# Designing a nanobody against a DUF1330 domain-containing protein from Vibrio aestuarianus

Target sequence: MYEFLVGLEVSNDEVYSDYRSAMKPILKSFGGSFGFDFVVSEVLLSEVDDPINRVFTIRFPSQTAAEAFFSDSEYLKIKAQYFDASVSHTTIISSYEKAT

Starting nanobody, numbered sequentially along its chain: QVQLVESGGGLVQPGGSLRLSCAASGSDSGFNVMGWYRQAPGEQRESVASMNKDGGTNYADSVKGRFTISRDNAKNTVALQMNSLKPEDTAVYYCHALLIARYSLDYYWGQGTQVTVSS

Predicted complex (target, then binder):
Amino acid sequence: MYEFLVGLEVSNDEVYSDYRSAMKPILKSFGGSFGFDFVVSEVLLSEVDDPINRVFTIRFPSQTAAEAFFSDSEYLKIKAQYFDASVSHTTIISSYEKAT
Amino acid sequence: QVQLVESGGGLVQPGGSLRLSCAASGSDSGFNVMGWYRQAPGEQRESVASMNKDGGTNYADSVKGRFTISRDNAKNTVALQMNSLKPEDTAVYYCHALLIARYSLDYYWGQGTQVTVSS
């Protein structure tokens, strides 16, 4: 399994919720899933200057599957429509191989 | 700043061949994925072919067996060999790259190059 720990600056909660609903079927078709998903009340320490108000894990069967998902034609349409309008910054906090 | 520049588009007869090339500048890191999308007038942009760093490829069903993607990771270049071209392959072809870095996930697009297949 290959996993990303992601921090977002969500600027529009309603549109971001629409993104999650639209992308989930595509994510599933690549064998992907969410793990932990948190709204951040306060950032106490960060290695980046960019704000983070949402943190989650997203994982895939392999790094190749993740790369294919993020480059998928249908995913990119959903990203352009919802994600880009609702997220002002994305921080990839970490990515790693995860034992199942 | 990252820039992707396509070349090799043009006019060709059905059954002909073209080779598209894309050079990336402004990044010392190798891209996780490089590939090609296309868009015909009045249609949505669609994936054509992609290749990751390890040489794994993905092709649209409509181009399998006719198009071949290749990549030079050291030069940050990607090419698309297009054989047995058909009128339905007529489109603007866009170079695409995905970079997954320590703190970022970034998408890059070229300006596009026109491919026209006419009888």

All structures and outcomes here are computed predictions, not laboratory measurements.

## Candidate 1: H96Q, S104G, Y107R

In the binder's CDR3 loop, H96 and S104 only graze target S71 and I92, respectively. Y107 hydrogen-bonds to the backbone of target F70 and packs against F70, L76 and K79.

This variant is predicted to be a far worse binder than the running best, the starting design. No reliable pose emerges. Losing Y107's contacts may matter, as may the flexibility glycine adds.

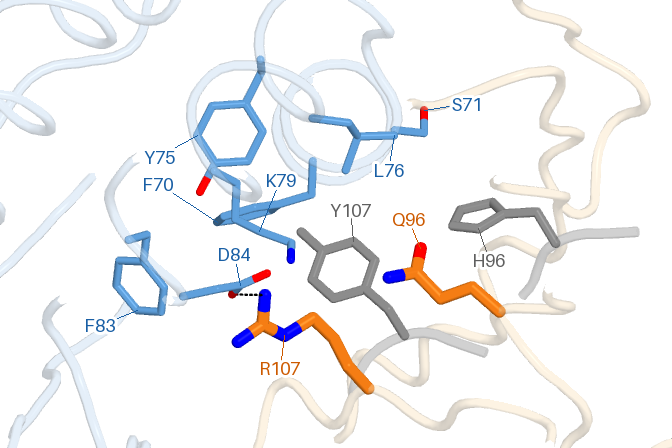
Y107R and H96Q near target F70, S71, L76 and K79, with old side chains gray, new ones orange and target residues blue. Only one of the repeated predictions is pictured each time, with dashes for its possible hydrogen bonds; the text follows the consensus of the predictions, so the two can differ.

## Candidate 2: S104F, L105R

Beside the lightly engaged S104, binder L105 rests against target F70 and I92.

Carrying these mutations, the binder is expected to interact much more weakly than the running best. It finds no dependable placement, plausibly because charged arginine suits those hydrophobic neighbors poorly.

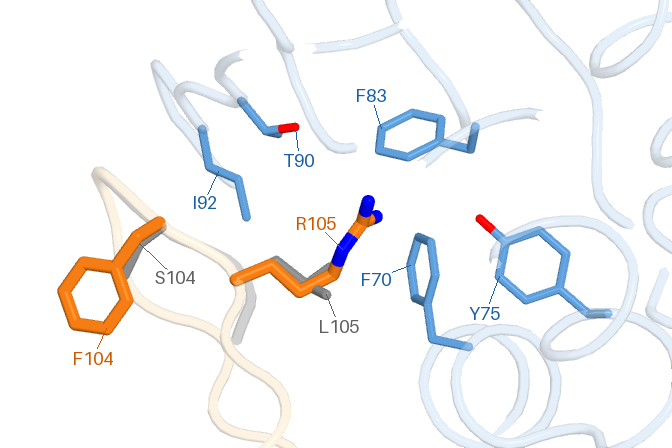
L105R and S104F near target F70 and I92.

## Candidate 3: Y103S, L105N

Binder Y103 hydrogen-bonds to target E47, packs against E47, V48 and T91, and forms a backbone-to-backbone hydrogen bond with I92. L105 covers target F70 and I92.

This pair falls far short of the running best in the prediction. The pose is again uncertain; two small polar residues probably leave too little surface for packing.

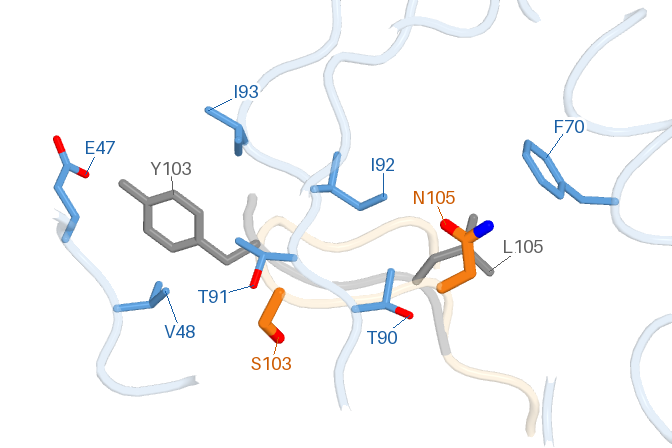
Y103S and L105N near target E47, V48, F70 and I92.

## Candidate 4: I100M, Y107L

Binder I100, also in CDR3, sits against target F4, while Y107 lies along F70, L76 and K79.

Predicted affinity declines sharply. M100 reaches target Y2 and Q63 as well as F4, but L107 keeps only the packing on F70. Binder S47 also loses its backbone hydrogen bond to target S73. These losses seem to outweigh methionine's reach.

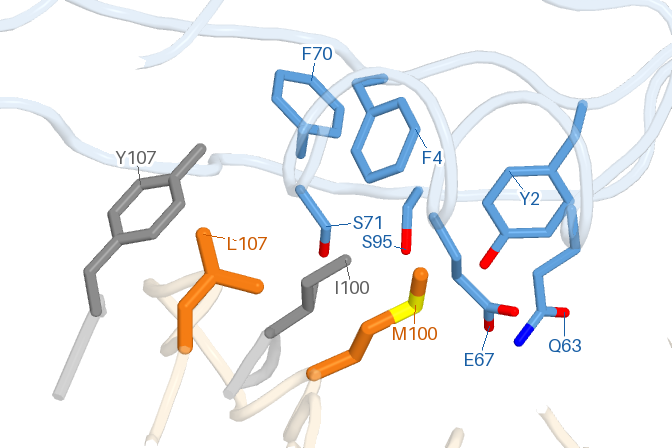
Y107L and I100M near target Y2, F4, Q63 and F70.

## Candidate 5: N32M, L105V

Binder N32, in CDR1, lies against target E67 and hydrogen-bonds to it. L105 touches target F70 and I92.

With these mutations, the modelled binder grips the target far worse. No convincing pose forms. Methionine cannot replace the amide's hydrogen bond, and valine may be too short to span F70 and I92.

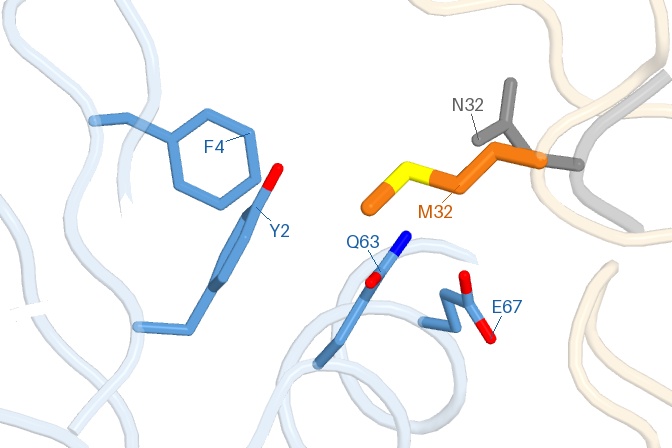
N32M near target Q63 and E67.

## Candidate 6: I100H, Y107F

Binder I100 contacts target F4, and Y107 donates a hydrogen bond to the F70 backbone.

On this prediction, the pair would make binding weaker. H100 stays on F4 and adds a hydrogen bond to target S95. F107 preserves the ring's packing but has no hydroxyl to donate. Either that loss or placing polar histidine against F4 could be the cost.

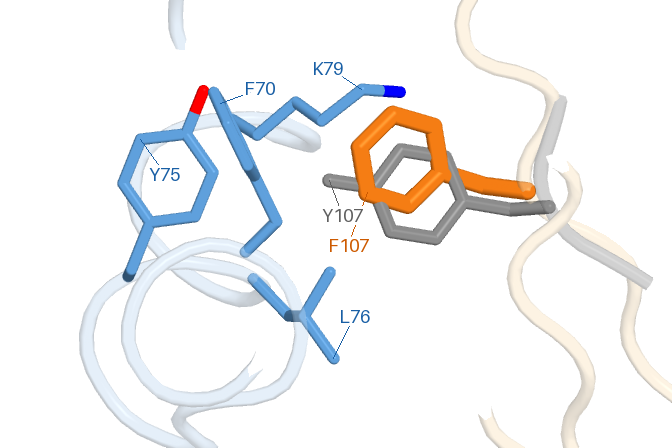
Y107F near target F70, L76 and K79.

## Candidate 7: G56V, N58R

Binder G56 and N58, both in CDR2, have no consistent contact with the target.

This variant is predicted to be a better binder than the running best. V56 packs against target T64, and R58 against A68. The pair likely helps by extending the interface along this helix without giving up a contact. Both mutations are carried forward.

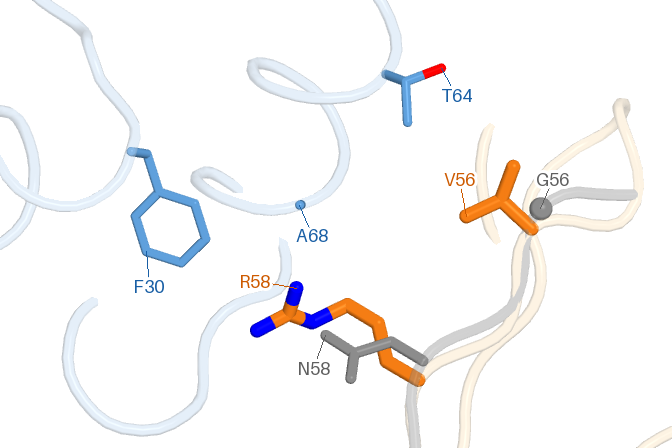
N58R and G56V near target T64 and A68.

## Candidate 8: Y103W, Y107Q

Binder Y103 now touches target I93 alongside its earlier partners. Y107 still meets target F70, L76 and K79.

So altered, the binder forms a weaker computed interaction than the running best. W103 keeps the backbone bond to I92 but loses the E47 hydrogen bond and T91 contact. Q107 bonds to the F70 backbone yet packs only against L76. Binder H96 and L98 gain contacts while V56 leaves T64, suggesting an unhelpful shift in fit.

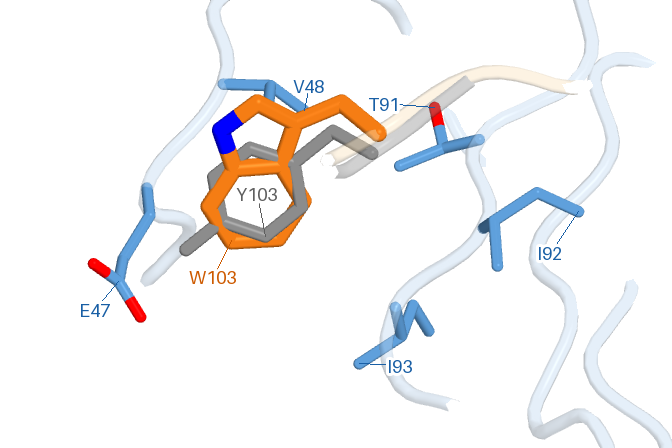
Y103W near target E47, V48, T91 and I92.

## Candidate 9: R58L, Y103V

Binder R58 rests on target A68, and Y103 bridges the E47 loop and the I92 strand.

The prediction puts this pair far behind the running best. L58 still reaches A68, but V103 merely brushes V48 and the strand. That points to the missing tyrosine as the likelier cause.

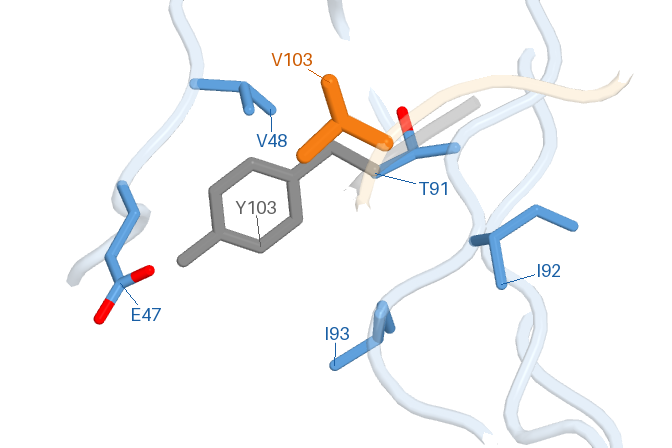
Y103V near target E47, V48, T91 and I92.

## Candidate 10: N32K, V33T

Binder N32 and V33 both lean on target E67, with N32 also hydrogen-bonding to it.

Expected affinity drops steeply. K32 and T33 hardly touch E67, and no salt bridge appears. An opposite charge nearby apparently cannot substitute for a close fit.

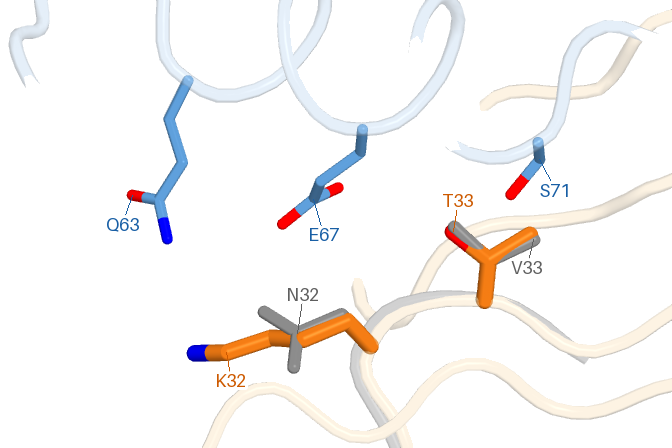
N32K and V33T near target Q63, E67 and S71.

## Candidate 11: I100L, L105M, Y107H

Binder I100 touches target F4, L105 touches F70 and I92, and Y107 engages F70, L76 and K79.

With this trio, the binder is predicted to grip the target better. L100 stays on F4, and M105 adds F4 to its F70 and I92 contacts. H107 only skims tyrosine's former partners, so those contacts are evidently dispensable here. Flexible methionine may fill the hydrophobic patch better, though its effect is not isolated. All three mutations are kept.

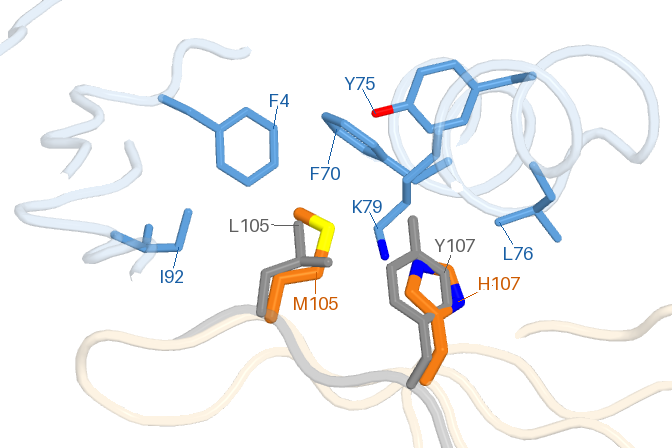
Y107H and L105M near target F4, F70, L76 and I92.

## Candidate 12: N32D, N52L, V56I

Binder N32 now only grazes target Q63 and E67. N52, in CDR2, hydrogen-bonds to target T64 and E67, and V56 rests on T64.

The model suggests these mutations would make binding much weaker. I56 keeps the T64 contact, but L52 packs without either hydrogen bond, and D32 brings negative charge close to E67. Repulsion and lost bonds probably compound each other.

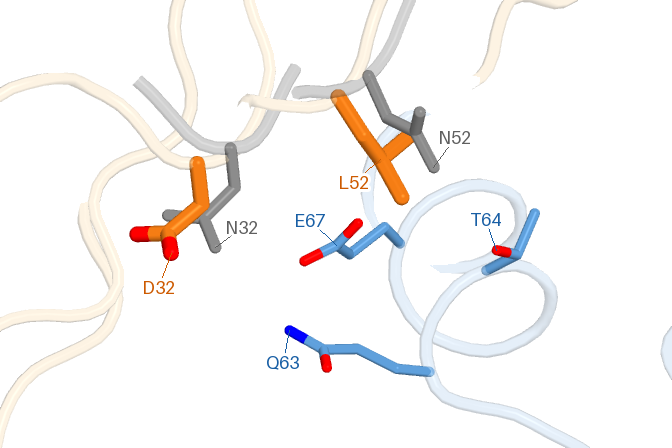
N52L and N32D near target Q63, T64 and E67.

## Candidate 13: D28S, V33L

In the binder's CDR1, D28 makes no lasting target contact, while V33 lies against target E67.

This variant is computed to be a better binder than the running best. S28 remains unengaged and L33 stays on E67. Binder L98 now also packs against E67 and H107 hydrogen-bonds to the F70 backbone, although Y103 loses I93. Leucine may help its neighbors settle against the helix. Both mutations join the running best.

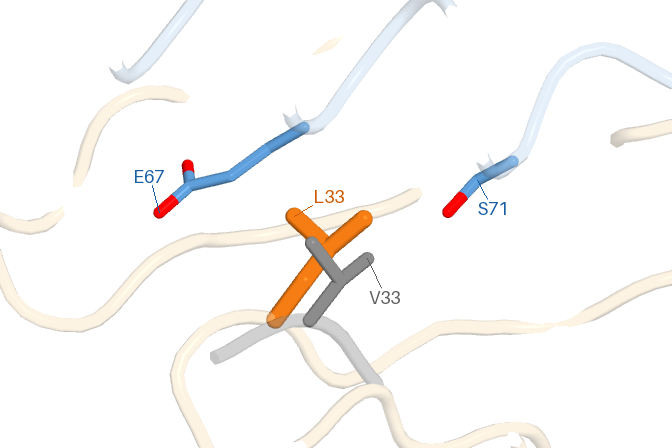
V33L near target E67 and S71.

## Candidate 14: L33I, L100I

Binder L33 contacts target E67, and L100 contacts F4.

Carrying two isoleucines, the binder has a far weaker predicted interaction than the running best. Both keep their partners, but binder L98 loses E67 and M105 loses F4, while N32 regains E67 and Y37 regains S73. Branching nearer the backbone may disturb neighboring packing, though the contacts hardly explain so large a drop.

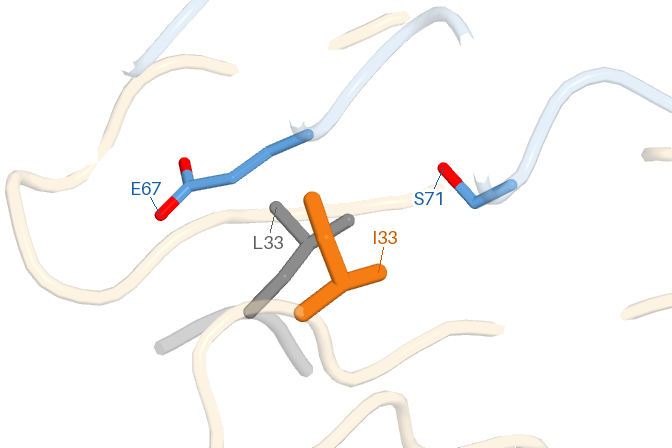
L33I near target E67 and S71.

## Candidate 15: V56Q, Y103S, H107T

Binder V56 sits on target T64, Y103 links E47 to the I92 strand, and H107 bonds to the F70 backbone.

This set greatly underperforms the running best in the model. Q56 and S103 make only glancing contacts, and T107 trades the hydrogen bond for packing on L76. Binder R102 takes over the backbone bond to I92, while framework residues Q44 and S47 lose contacts. Without the tyrosine, CDR3 appears to slip along the strand.

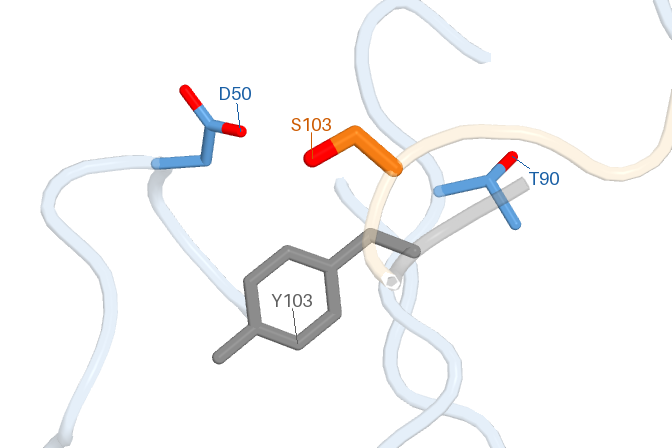
Y103S near target D50 and T90, with the old binder laid onto the new pose.

## Candidate 16: N52D, R102M

Binder N52 hydrogen-bonds to target T64 and E67, and R102 forms a salt bridge with target E47.

Modelled affinity declines. D52 keeps the T64 bond but sets a like charge beside E67, and M102 gives up the salt bridge, scarcely reaching I92. Both changes plausibly worsen the match to the target's glutamates.

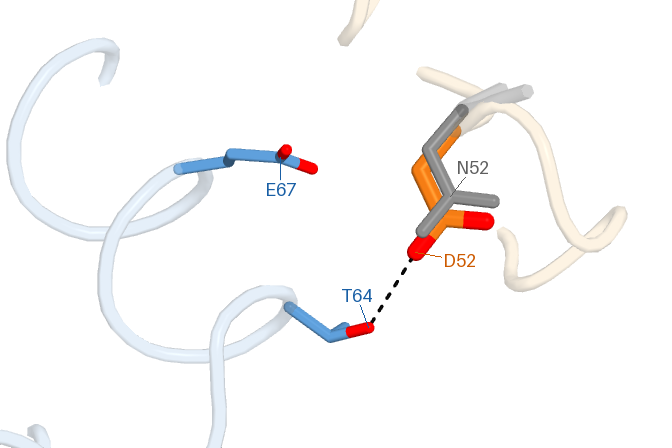
N52D near target T64 and E67.

## Candidate 17: R58K, Y103I, S104R

Binder R58 contacts target A68, Y103 holds E47, V48, T91 and I92, and S104 just brushes I92.

With these mutations, the binder is expected to grip far worse. K58 loses A68, I103 retains only V48 and the I92 backbone bond, and R104 stays marginal. Binder L33, V56 and L98 also lose their helix contacts. Despite some new packing elsewhere, the interface seems to loosen at both ends.

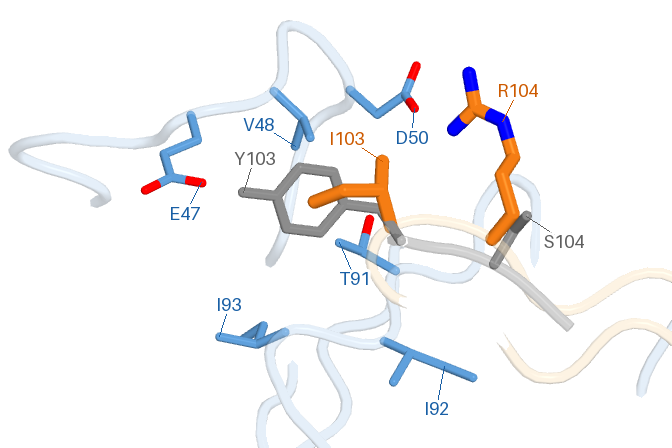
Y103I and S104R near target E47, V48, T91 and I92.

## The final design

Candidate 13 is the overall best, carrying D28S, V33L, G56V, N58R, I100L, L105M and Y107H. Its interface is modelled with confidence, and it is predicted to bind far better than the starting design.

Final sequence: QVQLVESGGGLVQPGGSLRLSCAASGSSSGFNLMGWYRQAPGEQRESVASMNKDGVTRYADSVKGRFTISRDNAKNTVALQMNSLKPEDTAVYYCHALLLARYSMDHYWGQGTQVTVSS

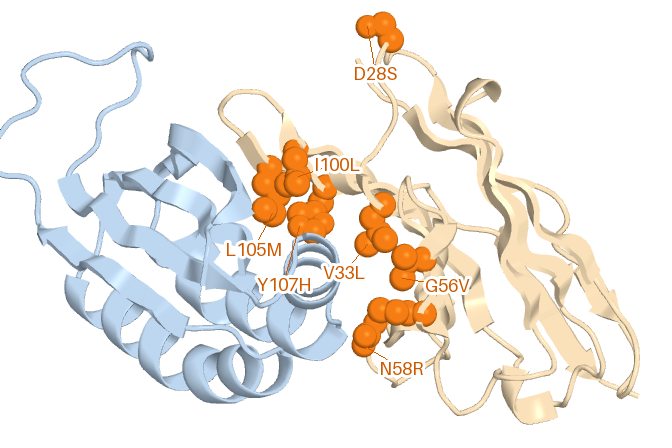
The final complex, with the target pale blue, the binder pale orange and side chains that differ from the start as orange spheres.

## What this target wants from a binder

Every candidate changes several residues, so preferences at single positions are inferences. The predictions favor a CDR3 with Y103 and R102 engaging target E47, and hydrophobic L100 and M105 covering F4 and F70. At binder position 107, histidine or tyrosine can bond to the F70 backbone.

Along the target's T64–A68 helix, they favor hydrogen bonds from binder N52 and packing from L33, V56, R58 and L98. Binder framework residues Y37, Q44, S47 and W109, never mutated here, hold the target's S71–K77 stretch.

The predictions argue against replacing Y103, putting short or polar side chains at binder position 105, swapping both leucines at 33 and 100 for isoleucine, or placing aspartate at 32 or 52 beside target E67.